Designing a minibinder against a cupin protein

The target was a cupin type-2 domain-containing protein from Rhodobacterales.

Target sequence: MILPNESVPAQTGKSSYPDPFNLGEGHFIYRAFGDVGGLTQFGVSLQTLQPGRQSSQMHWHTEEDEFMLMIHGTLTVVENGVETVVGAGDACCWKAGDTTAHTLRNNSDAPATYLVVGTRAADDVCHYPGLDMLATPQGFTHLNGTPYPKKGDDT

Starting binder sequence: SEFEELSKEAEERLKNLPNVDDVELAMEVEDPDGSRAARFLGRDADGDSVLQIRIFRDGKIRVKPLMLV

Computed backbone of the complex, before any changes:
Amino acid sequence: MILPNESVPAQTGKSSYPDPFNLGEGHFIYRAFGDVGGLTQFGVSLQTLQPGRQSSQMHWHTEEDEFMLMIHGTLTVVENGVETVVGAGDACCWKAGDTTAHTLRNNSDAPATYLVVGTRAADDVCHYPGLDMLATPQGFTHLNGTPYPKKGDDT
Amino acid sequence: SEFEELSKEAEERLKNLPNVDDVELAMEVEDPDGSRAARFLGRDADGDSVLQIRIFRDGKIRVKPLMLV
Repeated sequence: MILPNESVPAQTGKSSYPDPFNLGEGHFIYRAFGDVGGLTQFGVSLQTLQPGRQSSQMHWHTEEDEFMLMIHGTLTVVENGVETVVGAGDACCWKAGDTTAHTLRNNSDAPATYLVVGTRAADDVCHYPGLDMLATPQGFTHLNGTPYPKKGDDT
Repeated sequence: SEFEELSKEAEERLKNLPNVDDVELAMEVEDPDGSRAARFLGRDADGDSVLQIRIFRDGKIRVKPLMLV
């Protein structure tokens, strides 16, 4: 199946971390090529991170591989607190079970665009070192497994 | 069908999660063997995607935050 560029619309999203782990105001932009193409075994999206934004909390996955390829602009890749600047053609691989916590930060003054591929596993757990938070198949929990309160219950 | 009941459950779960005002079917596929998979998106009041639920071919359901790498 060929996907013409115009057949994959830009969408907006926000991180949904429970308080106090919110990453602040603002959107990220993504184009979900995998969904439009009907792919089910992995996700494929073209993502845009605005100046001054961070893609996620520092994290690693138990069951999902992640791949990132820089297309345009510059990003700072943060791995266990170590910062590395990447540009077009540079790539990252984070295999399932690798406890190297990672995130992307746009420290430049222009939007950055990159391709993300991630495998899909129903039993994956996302870990956030140093935070009392897990992303489980059932949703966000404390480290002890207790769910975070629903919107409006605590705040 | 079992898949239709599973899809209804996933949609209801997503509607009951924090910051979800609306739910959208983003992707659904059926294989030649009759197995099916789907992805639902939860959107907030601004229309931004914030959460997703996947239904896997084996009938497992997973809630996942919508976040970049």

All structures, and the direction of every change in binding, were computed predictions that no measurement confirmed.

The first mutant changed binder arginine 57 to methionine and ranked far worse than the starting design, which remained the incumbent. Arg57, in a loop, had hydrogen-bonded to target Thr40 and packed against it. Methionine is also long but lacks arginine's hydrogen-bond donors. That loss may have mattered, although the mutant could not be placed reliably on the target.

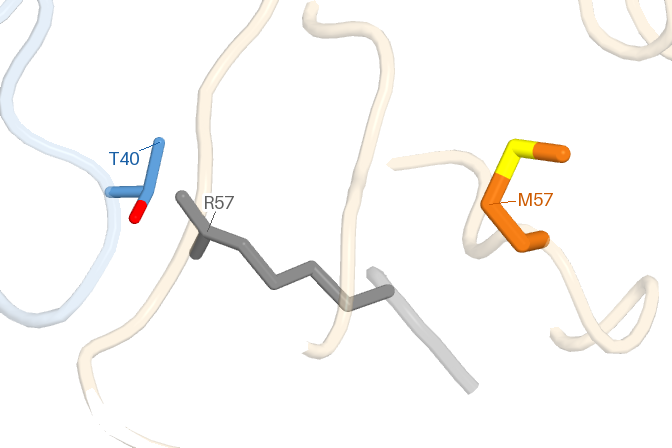
Arginine 57 to methionine, overlaid on the earlier design's pose, with the old side chain in gray, the new one in orange and target Thr40 in blue. Only one of the repeated predictions is pictured each time, with dashes for its possible hydrogen bonds; the discussion ignores those that don't recur across predictions.

Changing binder valine 63 to leucine, on the fourth strand, gave a mutant that ranked better and became the incumbent. Val63 had made a backbone hydrogen bond with target Pro137 and rested against Gln138 and Gly139; Leu63 kept only the Gly139 contact. Elsewhere, binder Arg13 gained a hydrogen bond to the backbone of target Gln138, and binder Lys15 and Asn16 bonded through their backbones to target Lys151, while a hydrogen bond to target Ser16 and a salt bridge to Glu64 disappeared. The benefit may have come from this wider adjustment.

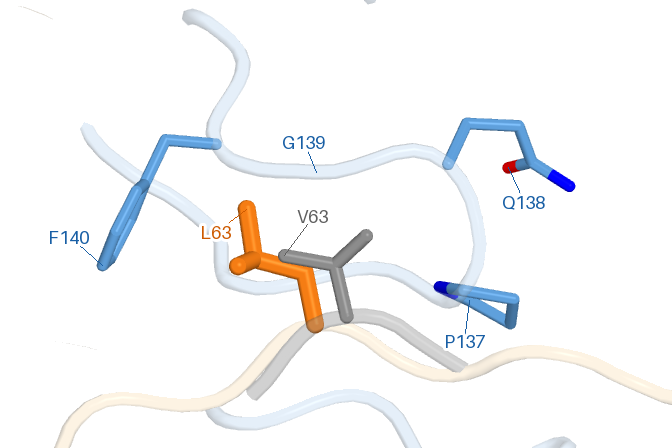
Valine 63 to leucine, with target Pro137, Gln138, Gly139 and Phe140.

Binder leucine 68 to tyrosine ranked about the same, and the incumbent stayed. Leu68, in the terminal loop, had only grazed target Gln47, His61 and Glu66. Tyrosine packed against target Val116 and Gly118 and made a backbone hydrogen bond to His59, but these added contacts brought no predicted advantage.

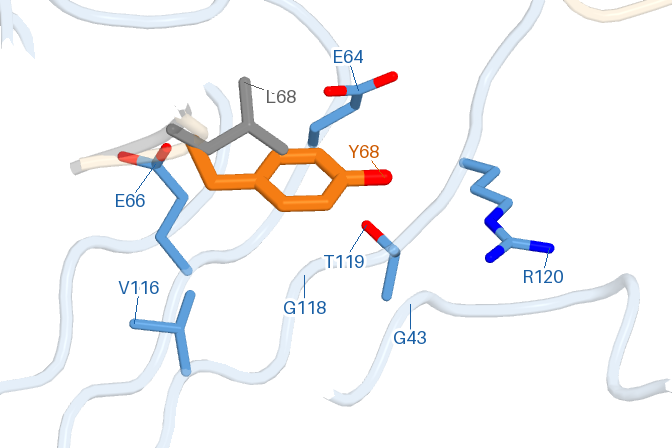
Leucine 68 to tyrosine, with target residues including Glu66, Val116 and Gly118.

The next mutant combined four binder edits: methionine 27 to isoleucine, arginine 39 to alanine, methionine 67 to phenylalanine and valine 69 to threonine. It ranked far worse and was discarded, with no dependable model of the complex. Met27 and Arg39, on the first and second strands, had both touched target Asp35, the arginine through a salt bridge. In the terminal loop, Met67 had lain against target Phe28 and Gln47, and Val69 against target Glu66, Trp94, Leu104 and Val116. Removing the charge or putting a hydroxyl in that largely nonpolar pocket could have hurt, but neither was isolated.

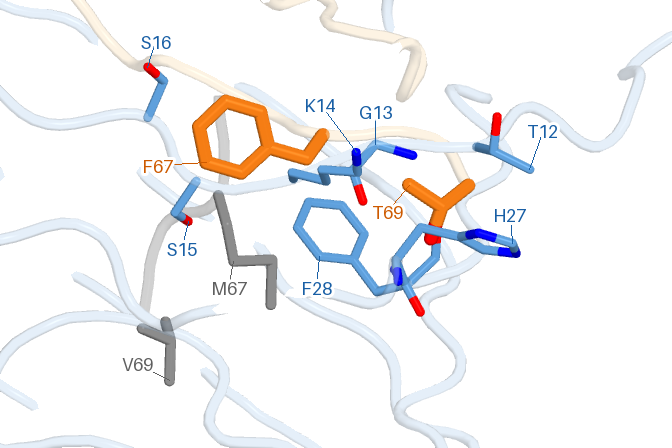
Valine 69 to threonine and methionine 67 to phenylalanine, overlaid on the earlier pose, with target residues including Lys14, Ser16 and Phe28.

With binder lysine 64 changed to histidine, the ranking hardly moved, and lysine was retained. This fourth-strand position gave up its salt bridge with target Glu64 and only brushed that residue and Ala121. Binder Leu63 meanwhile gained a backbone bond to target Pro137, so the bridge was perhaps either dispensable or compensated for.

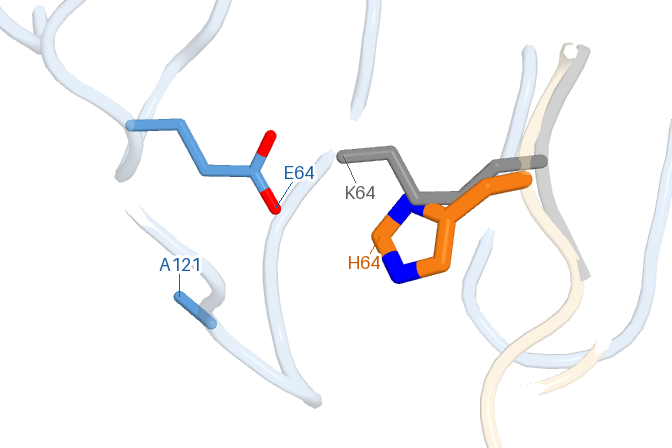
Lysine 64 to histidine, with target Glu64 and Ala121.

Binder isoleucine 61 to glutamate ranked far worse and was dropped. Ile61, also on the fourth strand, had made only glancing contact with target Pro137, and the mutant had no trustworthy placement, so the contacts did not explain the result. One possibility is that the charge disturbed the binder's own hydrophobic packing.

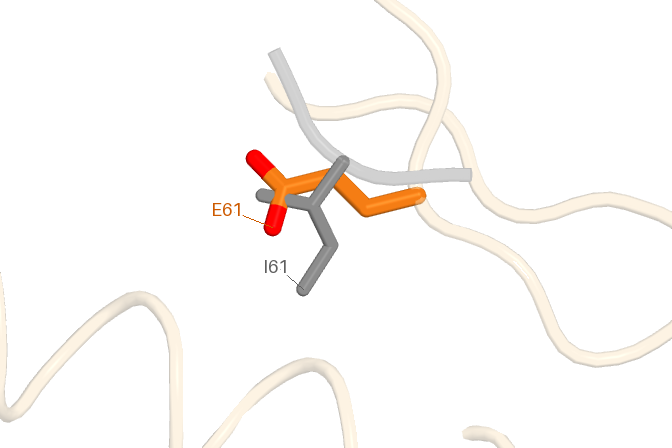
Isoleucine 61 to glutamate, overlaid on the earlier pose, with no target residue near enough to draw.

A charge reversal on the third strand, binder arginine 54 to glutamate, ranked better and gave the new incumbent. Arg54 had formed a salt bridge with target Asp35 but also pressed against target Arg120, putting positive charges together. Glu54 kept the packing on Arg120 and made a salt bridge with it. Turning repulsion into attraction probably outweighed the new proximity to negatively charged target Glu64. Binder Arg43 also gained a hydrogen bond to target Gln11, and binder Leu63 a backbone bond to target Pro137.

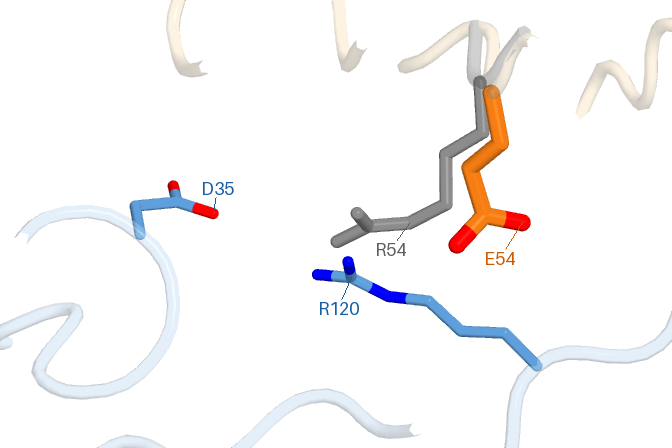
Arginine 54 to glutamate, with target Asp35 and Arg120.

The mutant taking binder serine 49 to proline ranked far worse, so serine stayed. On the third strand, Ser49 had paired its backbone with those of target Thr12 and Lys14 and hydrogen-bonded to Tyr30. Proline packed against target Gln11, Thr12 and Tyr30 without making those bonds, and neighbouring binder Asp48 lost its own bond to Thr12. Proline has neither a backbone amide hydrogen nor a hydroxyl, which likely made it a poor fit for this pairing.

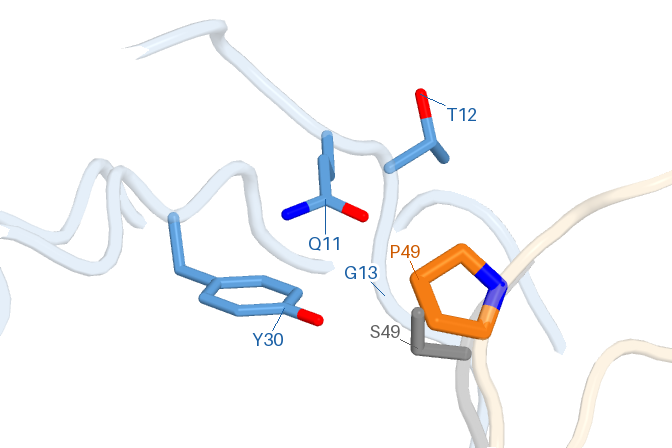
Serine 49 to proline, with target Gln11, Thr12, Gly13 and Tyr30.

Binder leucine 51 to isoleucine ranked level with the incumbent and was not adopted. Both side chains reached from the third strand to target Phe140, suggesting that this hydrophobic contact tolerated either branching pattern.

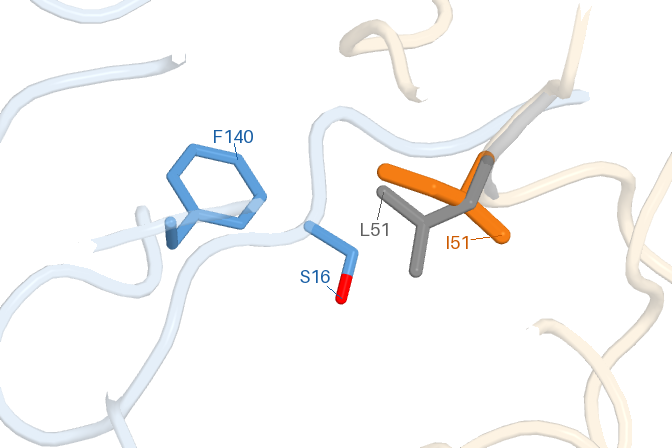
Leucine 51 to isoleucine, with target Ser16 and Phe140.

Changing binder arginine 39 to lysine left the ranking essentially unchanged and the incumbent in place. Lysine preserved both the salt bridge with target Asp35 and the unfavorable closeness to target Arg120, while binder Lys60 gained a bridge to target Asp123. Either positive side chain seemed to serve here.

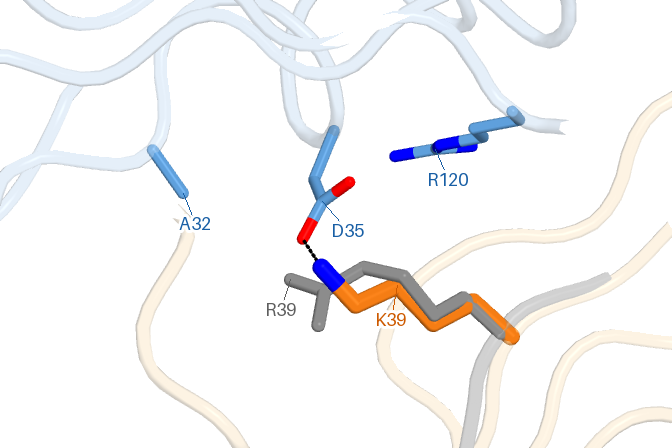
Arginine 39 to lysine, with target Ala32, Asp35 and Arg120.

Four binder edits then came together: asparagine 16 to proline, proline 18 to phenylalanine, serine 49 to tyrosine and valine 50 to leucine. The mutant ranked far worse and was set aside, its bound arrangement uncertain. Asn16, in the helix, had shared a backbone bond with target Lys151, and Pro18, in the following loop, had skimmed the same region. Ser49 had paired with target Thr12 and Lys14, while binder Val50 lay against target Ser16. Proline might have distorted the helix, or tyrosine crowded the pairing, but the effects could not be separated.

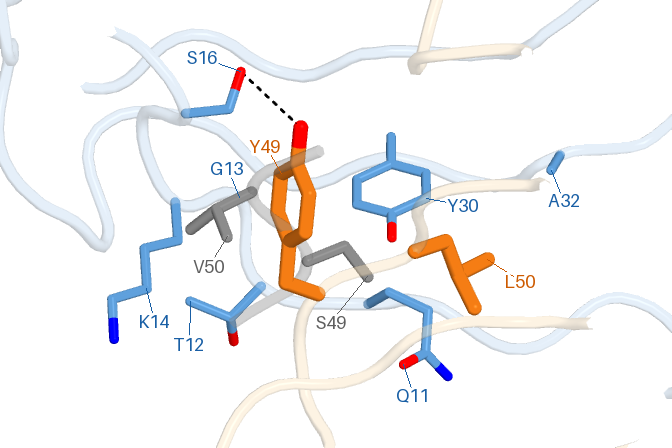
Serine 49 to tyrosine and valine 50 to leucine, with target residues including Thr12, Lys14, Ser16 and Tyr30.

Another mutant changed binder aspartate 31 to phenylalanine, arginine 62 to lysine, methionine 67 to phenylalanine and leucine 68 to glutamine. It ranked better, and all four edits passed into the incumbent. On the first strand, Asp31 had made no lasting contact, whereas Phe31 packed against target Thr40. On the fourth, Lys62 kept arginine's salt bridge with target Asp124, added one with Glu64, and bonded to the backbone of Ala121 instead of Asp124. Phe67 lost methionine's packing against target Ser55, and both it and binder Gln68 touched the target only lightly. The new packing and extra bridge were plausible contributors, though no edit could be credited alone.

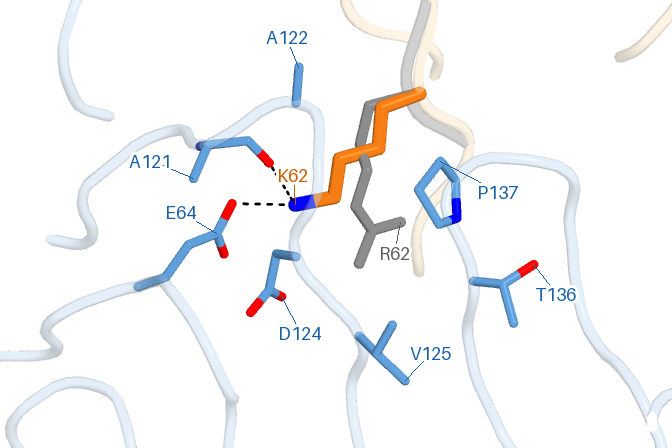
Arginine 62 to lysine, with target residues including Glu64, Ala121, Ala122, Asp124 and Pro137.

Together, binder phenylalanine 31 to leucine, lysine 62 to tyrosine, phenylalanine 67 to proline and valine 69 to isoleucine ranked far worse, and none was kept. Leu31 still met target Thr40, Pro67 made a backbone hydrogen bond to target Gln47, and Ile69 retained valine's contacts while adding target Met68. Tyr62, however, lost the bridges to target Glu64 and Asp124 and the bond to Ala121. Losing the charge beside this acidic pair was the most visible candidate cause, although the other edits may have contributed.

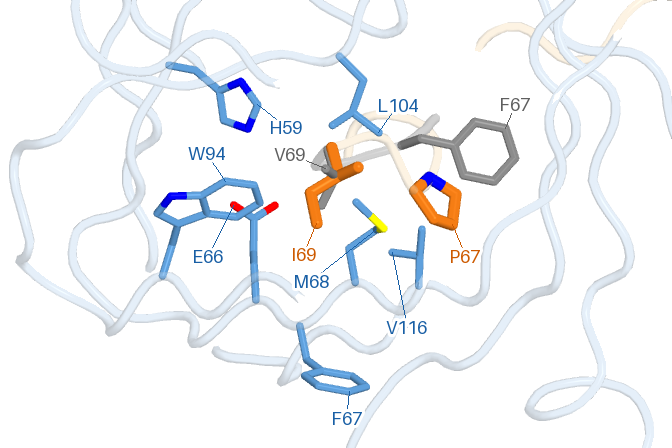
Valine 69 to isoleucine and phenylalanine 67 to proline, with target residues including Met68, Trp94, Leu104 and Val116.

The following mutant took binder arginine 13 to valine, phenylalanine 31 to methionine, leucine 63 to serine and lysine 64 to proline. It ranked far worse than the incumbent, which stood, and yielded no convincing complex. Arg13 had reached from the helix to the backbone of target Pro137 and Gln138, and Leu63 had engaged the same stretch. Binder Phe31 had covered target Thr40, and binder Lys64 had bridged to target Glu64. Valine cannot make arginine's side-chain bonds and proline often disrupts strands, so several losses may have added up.

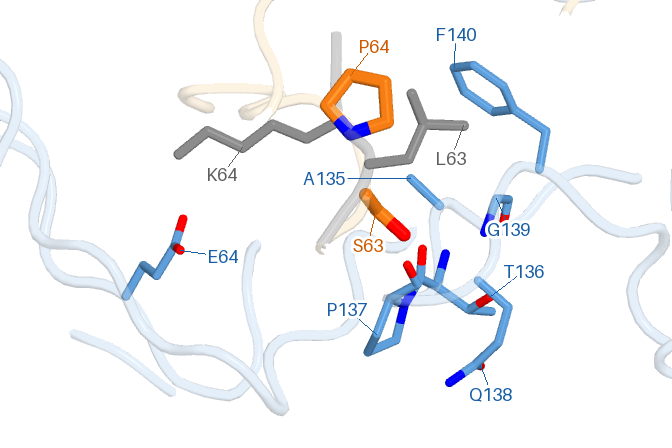
Leucine 63 to serine and lysine 64 to proline, overlaid on the earlier pose, with target residues including Glu64, Pro137, Gln138 and Gly139.

Binder arginine 39 to tyrosine ranked far worse and was not carried forward. Its position on the target could not be modelled with confidence, but a neutral ring could not have reproduced the salt bridge with target Asp35. Since lysine had been tolerated, this site probably needed a positive charge, a flexible side chain, or both.

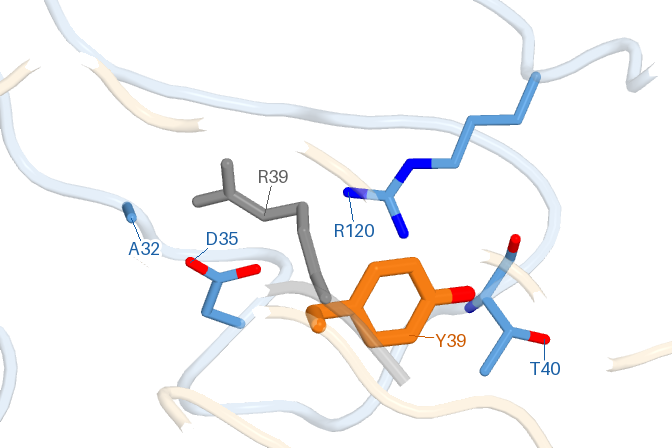
Arginine 39 to tyrosine, overlaid on the earlier pose, with target Ala32, Asp35, Thr40 and Arg120.

Binder asparagine 19 to aspartate made no real difference to the ranking, so asparagine remained. This loop residue had scarcely reached target Ser16 and Asn22. Aspartate hydrogen-bonded to Ser16, but binder Asp48 lost its bridge to target Lys14 and its packing against His27, possibly cancelling the gain.

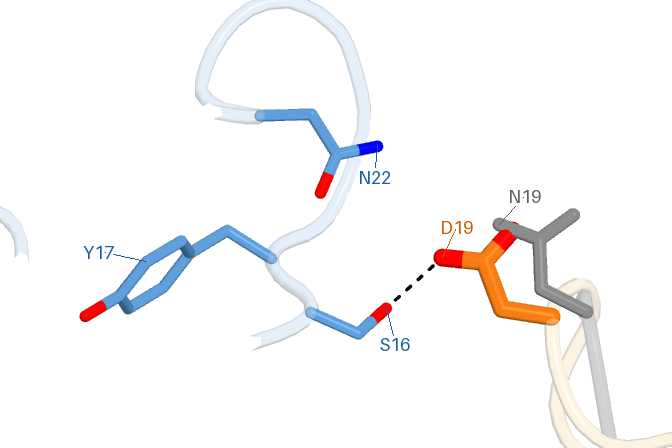
Asparagine 19 to aspartate, with target Ser16, Tyr17 and Asn22.

The best design overall carried valine 63 to leucine, arginine 54 to glutamate, aspartate 31 to phenylalanine, arginine 62 to lysine, methionine 67 to phenylalanine and leucine 68 to glutamine. It ranked far better than the start, and its interface was predicted with confidence.

Final binder sequence: SEFEELSKEAEERLKNLPNVDDVELAMEVEFPDGSRAARFLGRDADGDSVLQIEIFRDGKIKLKPLFQV

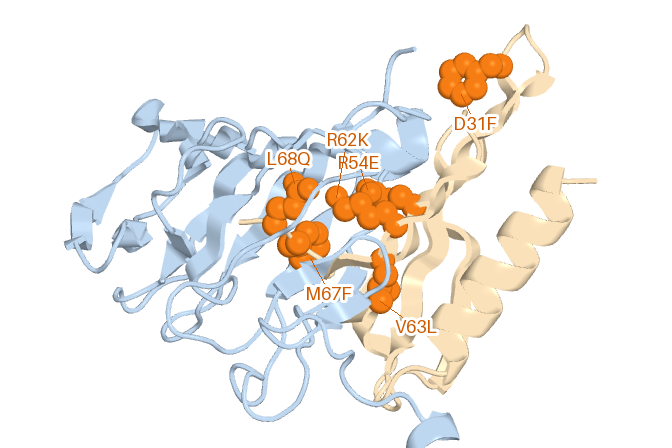
The whole final complex, with the target in pale blue, the binder in pale orange and the side chains that differ from the start as orange spheres.

Against this target, the predictions favored locally matched charges: arginine or lysine at binder position 39 for target Asp35, glutamate at 54 for target Arg120, and probably lysine at 62 for target Glu64 and Asp124. The favored design also paired backbones, through Ser49 with target Thr12 and Lys14 and through Leu63 with target Pro137, while its helix bonded to target Pro137, Gln138 and Lys151. Nonpolar side chains supplied much of the packing: binder Met27, Val29 and Phe31 around target Thr40, leucine or isoleucine at 51 against target Phe140, and binder Val69 among target Trp94, Leu104 and Val116.

The predictions argued against proline at binder position 49, tyrosine at 39 and arginine at 54. They also favored keeping binder Arg57 over methionine and Ile61 over glutamate, although neither was a prominent contact in the final complex, so a residue with little visible role at the interface was not necessarily free to change.